User: The target is an HU family DNA-binding protein from Marinobacter.

Target sequence: MRKPELAASIAERTGLTREKASEVITTVTDQISAAAARGEDTTLIGFGTFNIRAREARDGRNPQTGAAIRIPASKTVGFKAGKALKDAFR

Starting minibinder: SNKFEQVVLLLILMTKTAKRINRLEKKKGKPDYKRIAQLESKLEIMKNRTAELMGVDKFEFEIEFDEDDQ

Backbone model:
Amino acid sequence: MRKPELAASIAERTGLTREKASEVITTVTDQISAAAARGEDTTLIGFGTFNIRAREARDGRNPQTGAAIRIPASKTVGFKAGKALKDAFR
Amino acid sequence: SNKFEQVVLLLILMTKTAKRINRLEKKKGKPDYKRIAQLESKLEIMKNRTAELMGVDKFEFEIEFDEDDQ
């Protein structure tokens, strides 16, 4: 899907203006695609902050049983919505 | 490219859904717990889909109200 079509779809589904939707798309795409701040938080001005937590494979214990296990590598991404994104809805 | 665009849509929808949950929780009188639970389930589905699109094991979503400038 091209950016204008996606912006229109977002605007229709969310109540954002097309202009605001386009701005959100560009901000998120640029930050993610550029891979800026790998292993660190990435802030999308006005829209929110991504935080990335990566863990390498290691030995551990099953948290429910206590049994020894091999814990595979894992990656968690969190997002905290920013003020402009929260205020975009009516 | 398509994956990033889908993630953007999901982030926006999660924010809208969380705002709706917050409004329902803050309404005076008896909260509509059934509707709130439906929206919370929808939010979890969106989180899981976002994790899949991003290729990560878990996606977490956070939003604050009344302190949203912080």
């Amino acid at each position: 899907m091209r950016k204008p079509e996606l912006a229109a779809s977002i605007a229709e589904r969310t109540g954002l203006t097309r202009e605001k939707a386009s701005e959100v798309i560009t901000t998120v795409t640029d930050q993610i695609s550029a891979a800026a701040a790998r292993g660190e938080d990435t802030t999308l001005i006005g829209f929110g902050t991504f935080n990335i937590r990566a863990r390498e494979a290691r030995d551990g214990r099953n948290p429910q049983t206590g049994a020894a296990i091999r814990i595979p590598a894992s990656k968690t991404v969190g997002f905290k919505a920013g003020k402009a994104l929260k205020d975009a809805f009516r | 490219s398509n994956k990033f665009e889908q993630v953007v849509l999901l982030l926006i929808l999660m924010t809208k859904t969380a705002k709706r949950i917050n409004r329902l929780e803050k309404k005076k009188g008896k909260p509509d717990y059934k509707r709130i639970a439906q929206l919370e389930s929808k939010l979890e589905i969106m989180k899981n889909r976002t994790a899949e699109l991003m290729g990560v094991d878990k996606f977490e979503f956070e939003i604050e109200f009344d302190e949203d400038d912080q």

Expert: The structures and binding effects discussed here are a model's predictions, presumably reasonable but not measured.

User: The first round makes binder mutations I12L and K19A. In the first helix, I12 touches target I10, T14, L16 and F89, while K19 lies against target K86 and F89 and hydrogen-bonds to their backbones. What happens?

Expert: The variant ranks about the same, so the starting design remains the parent. L12 trades target T14 for V24, and A19 touches only F89. Binder R23 gains a hydrogen bond to that residue's backbone, perhaps offsetting those lost.

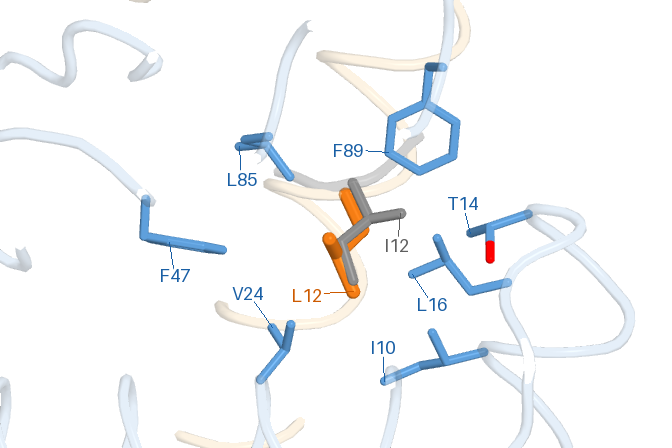
I12L near target I10, T14, L16, V24 and F89, with the old side chain gray, the new one orange and target residues blue. Here and below, any dashes link polar atoms that lie close in one sampled model; the discussion ignores those that don't recur across predictions.

User: What about F4W? Early in the same helix, F4 rests on target I32.

Expert: It ranks higher and becomes the parent. W4 keeps target I32 and adds T29, so the larger ring probably covers more of that helix. Binder I12 also gains target F47, while binder L9 leaves target R13.

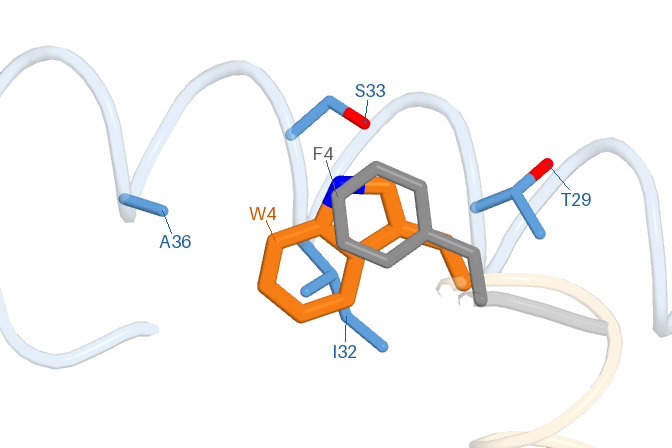
F4W beside target T29, I32, S33 and A36.

User: Next come L11P and K19F. L11 sits against target F47, F50 and F79, and K19 touches target K86 and F89, with a hydrogen bond to the K86 backbone.

Expert: The pair is expected to enhance affinity and is carried forward. P11 meets the same phenylalanines, and F19 lies on target K86 and F89 without the hydrogen bond. The binder also shifts: its W4 leaves target T29 and I32, and its K3 reaches target T29 and forms a salt bridge with D30.

Proline often bends a helix and might encourage this shift, while phenylalanine suits an aromatic neighbor. Neither mutation can be credited alone.

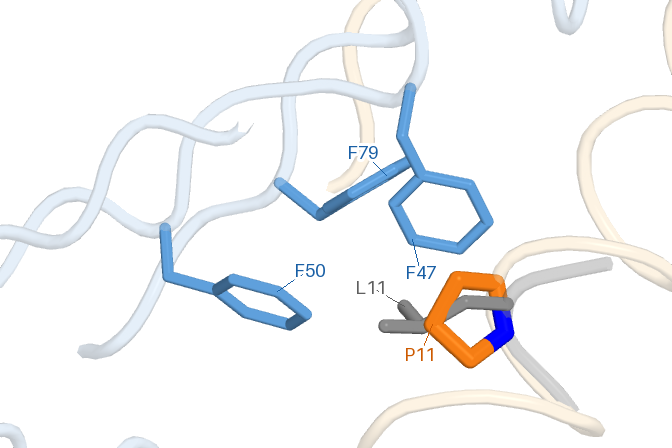
L11P against target F47, F50 and F79.

User: How do D57L, K58M and F61A fare together? Around the binder's strand, D57 touches target S74 and hydrogen-bonds to K75, K58 touches target T76 and pairs backbones with V77, and F61 rests on target F79.

Expert: They rank far lower, and the parent stays. The model cannot place this variant reliably, so its contacts are unknown. Losing the ring at 61 or the polar side chains may undermine strand pairing, but the effects cannot be separated.

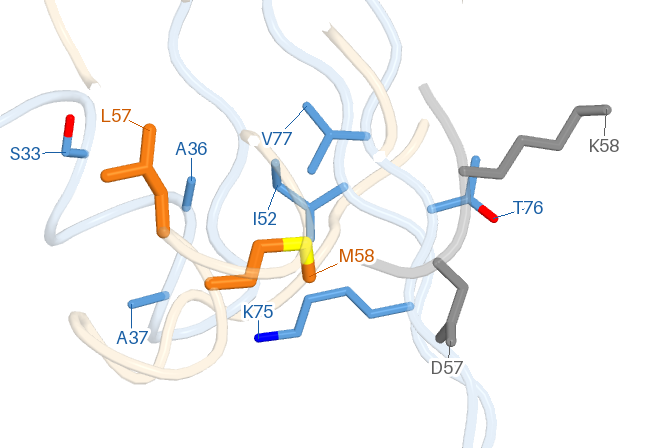
D57L and K58M, laid onto the parent's pose, near target K75, T76 and V77.

User: And E64D? Just past the strand, E64 forms a salt bridge with target K80, and its backbone hydrogen-bonds to target K86.

Expert: Predicted affinity is essentially unchanged, so it is not adopted. The shorter D64 keeps the backbone bond but loses target K80, and binder D68 loses a bond to target R90. That salt bridge appears dispensable.

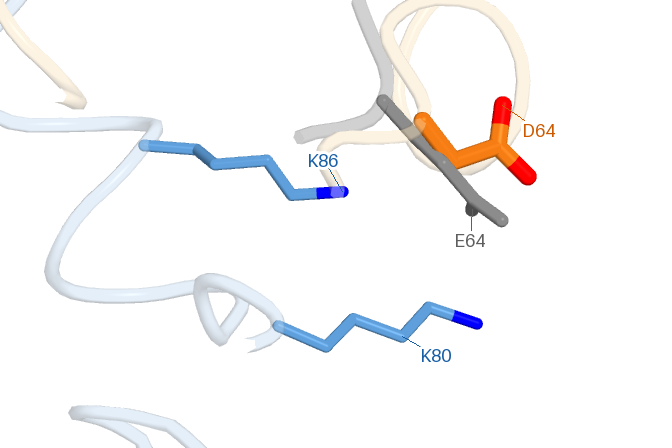
E64D with target K80 and K86.

User: What does V8K do? In the first helix, V8 only grazes target T29 and F47.

Expert: It is expected to reduce affinity sharply and is dropped. K8 touches target T29, but binder K3 loses both T29 and its salt bridge to target D30. A long, charged side chain here may unsettle the start of the helix.

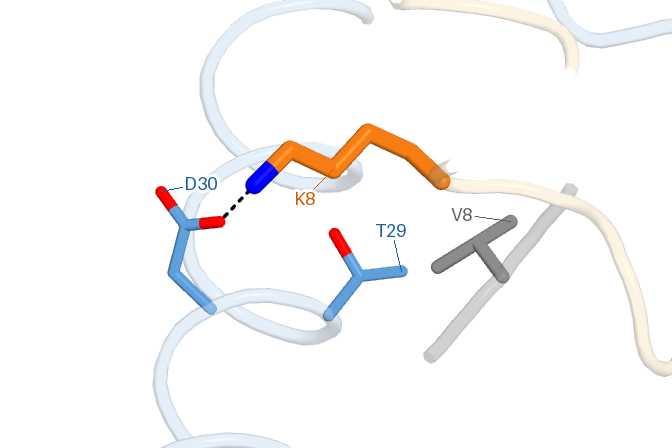
V8K near target T29 and D30, with the old binder laid onto the new pose.

User: Its neighbor V7 contacts target T29, I32 and F50. What about V7Y?

Expert: This mutation ranks higher, giving a new parent. Y7 keeps target I32 and F50 and exchanges T29 for S33. The ring plausibly fills this largely nonpolar patch better than valine does.

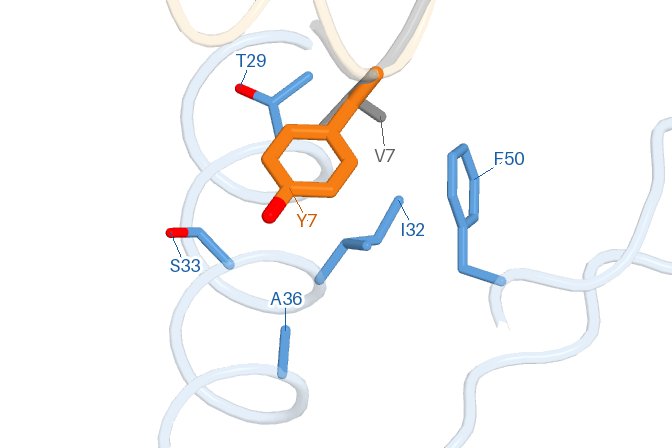
V7Y among target T29, I32, S33, A36 and F50.

User: The next round combines Y7I, P11L and F19K. Y7 touches target I32, S33 and F50, P11 touches target F47, F50 and F79, and F19 touches target K86, F89 and R90.

Expert: The combination ranks far lower and is discarded. I7 has no lasting contact, L11 keeps the phenylalanines, and K19 regains hydrogen bonds to the target backbone at K86 and F89. The binder shifts, its W4 returning to target I32 and its K3 leaving target D30 and S33. This fits the idea that the replaced residues support a favorable pose, without showing which matters most.

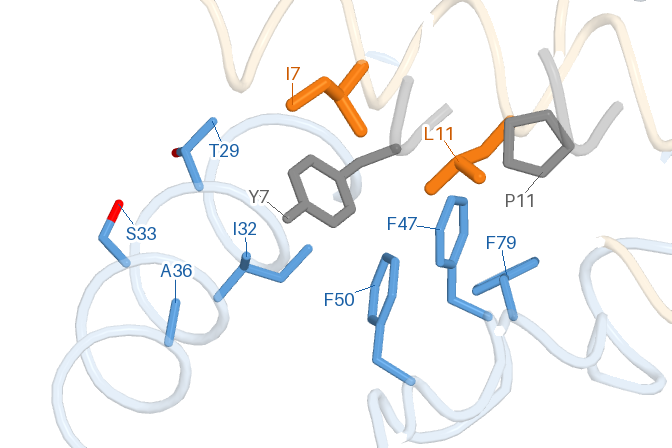
P11L and Y7I near target I32, S33, F47, F50 and F79.

User: What about K3Y, E64D and F65M? K3 touches target T29, D30 and S33, with a salt bridge to D30. E64 bonds to target K80 and K86, and F65, in the tail, has no consistent contact.

Expert: Together they are expected to enhance affinity, and all enter the parent. Y3 covers the same residues without the salt bridge, D64 keeps only target K86, and the M65 backbone hydrogen-bonds to target R90. Since E64D alone made little difference earlier, the gain probably involves tyrosine's broad surface or the altered tail.

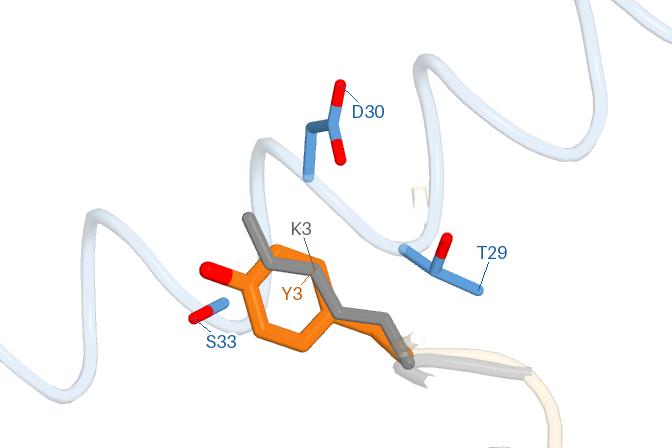
K3Y against target T29, D30 and S33.

User: Now V8I and I12V. V8 brushes target T29 and F47, and I12 rests on target F47 and F89.

Expert: The ranking holds level, and the parent is kept. I8 settles on target T29, while V12 retains both rings and adds target L85. These similar nonpolar side chains seem to fit about equally well.

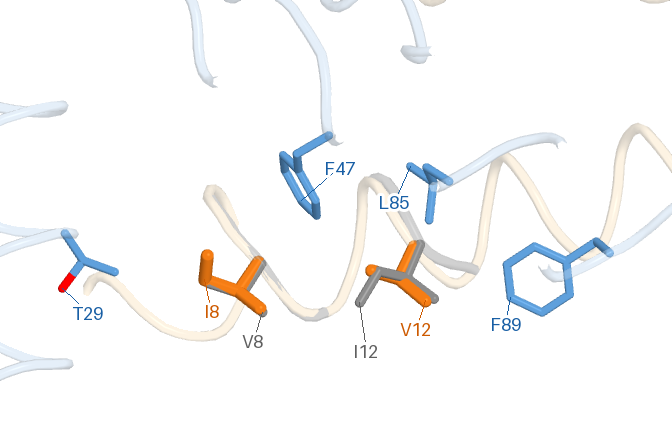
I12V and V8I with target T29, F47, L85 and F89.

User: And V8I alone, from that same light contact with target T29 and F47?

Expert: It too ranks alongside the parent, which stays. I8 again meets target T29. Lysine also reached that residue, so its penalty more likely came from charge or length than from the contact itself.

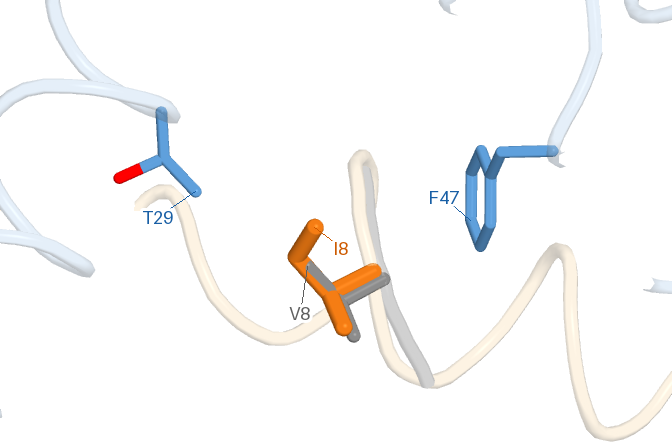
V8I beside target T29 and F47.

User: How about E62D, E67D and D69Y? In the strand, E62 pairs backbones with target F79 and A81 and touches K80. In the tail, the E67 backbone bonds to target K86, while D69 forms a salt bridge with target K80 and pairs backbones with K83.

Expert: No real change in affinity is expected, and none is kept. D62 preserves the pairing, which relies on backbone atoms. D67 forms a salt bridge with target R90 but approaches the like-charged D87, and Y69 only skims target K83. Gains and losses may cancel.

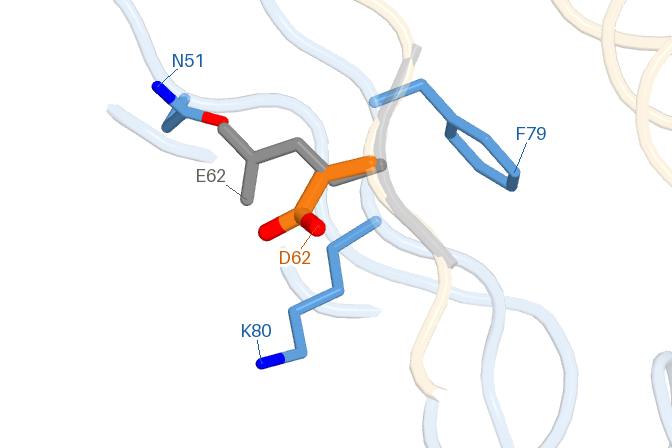
E62D near target N51, F79 and K80.

User: What happens with E40Q? E40, in the second helix, makes no regular contact with the target.

Expert: The variant ranks about the same and is set aside. Q40 also stays clear of the target, which probably explains why, although binder T15 picks up target K86.

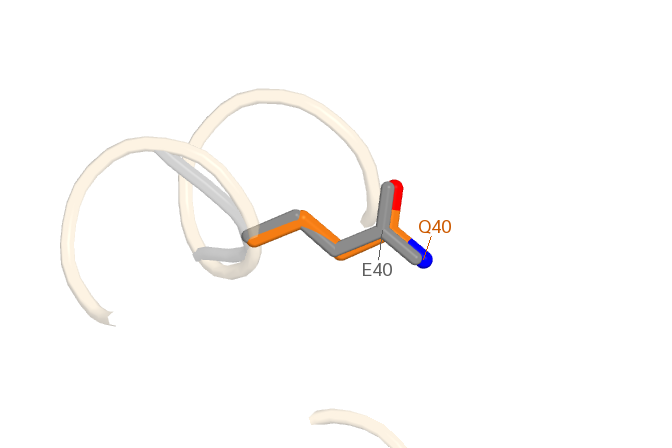
E40Q, with no target residue close enough to be drawn.

User: And D68N? In the tail, D68 touches target K83 and forms a salt bridge with R90, close to the target's D87.

Expert: Predicted affinity barely moves, so the parent stands. N68 has no persistent contact. Removing the charge may give up attraction and relieve repulsion in similar measure.

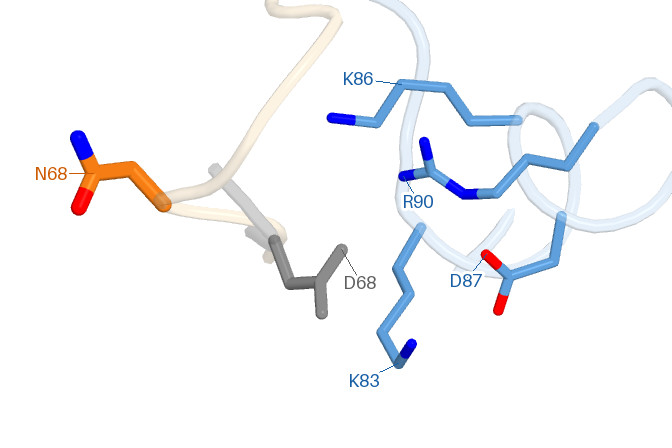
D68N with target K83, K86, D87 and R90.

User: Next are Y3K and F19K. Y3 lies on target T29, D30 and S33, and F19 on target K86, F89 and R90.

Expert: This variant ranks lower and is not retained. K3 touches target T29 and S33 without recovering the salt bridge, and K19 keeps only target F89. Binder R23 loses its bond to that residue's backbone, though binder T15 gains target A81. Aromatic surface seems useful at one or both positions.

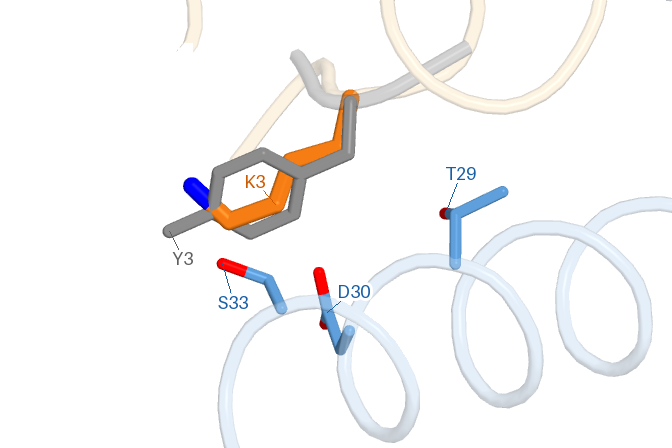
Y3K beside target T29, D30 and S33.

User: What about K58R? In the strand, K58 touches target T76 and pairs backbones with V77.

Expert: It ranks level with the parent and is not taken up. R58 keeps those contacts and adds a backbone bond to target K75. Either long, basic side chain seems compatible with the pairing.

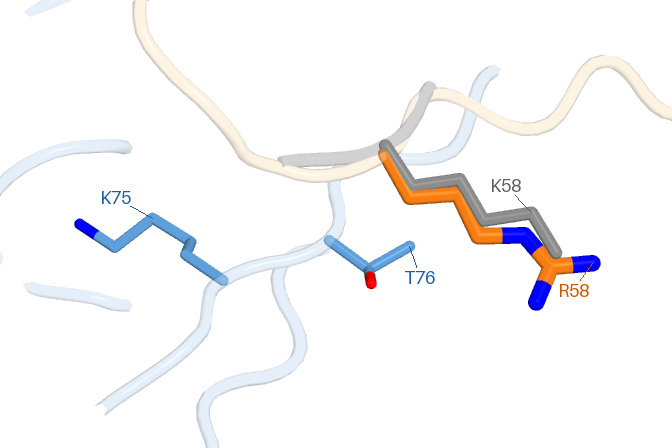
K58R next to target K75 and T76.

User: Which design is best overall, and what does this target want?

Expert: The best is the parent from round nine, carrying K3Y, F4W, V7Y, L11P, K19F, E64D and F65M. It ranks far higher than the start, with a confidently modelled interface.

Final sequence: SNYWEQYVLLPILMTKTAFRINRLEKKKGKPDYKRIAQLESKLEIMKNRTAELMGVDKFEFEIDMDEDDQ

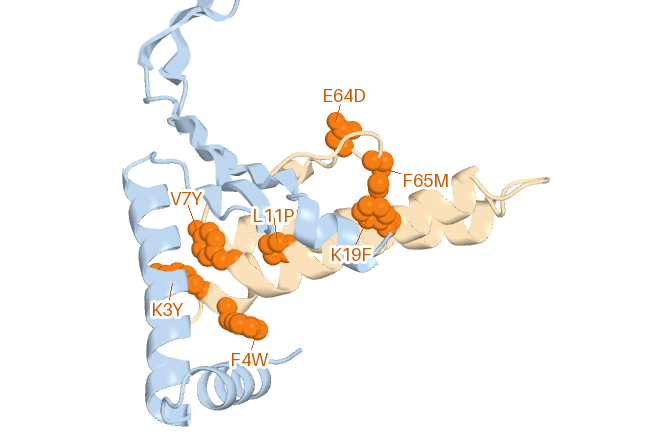
The final complex, with the target pale blue, the binder pale orange and side chains that differ from the start as orange spheres.

The predictions favor large aromatics along the binder's first helix. The clearest cases are Y7, on target I32, S33 and F50, and W4, which ends up on target R2, K3, L6 and I25. Binder Y3 on target T29, D30 and S33, P11 on target F47, F50 and F79, and F19 on target K86, F89 and R90 are supported only in combination with other mutations. Binder positions 8 and 12 accept valine or isoleucine.

They also favor keeping binder residues 57 to 62 paired with the target strand from K75 to A81, with binder F59 and F61 on target F79. Conservative swaps at binder 58 and 62 are tolerated, and the tail's salt bridges appear to add little. The changes to avoid are lysine at binder 8, lysines at 3 and 19 together, Y7I combined with P11L and F19K, and D57L combined with K58M and F61A.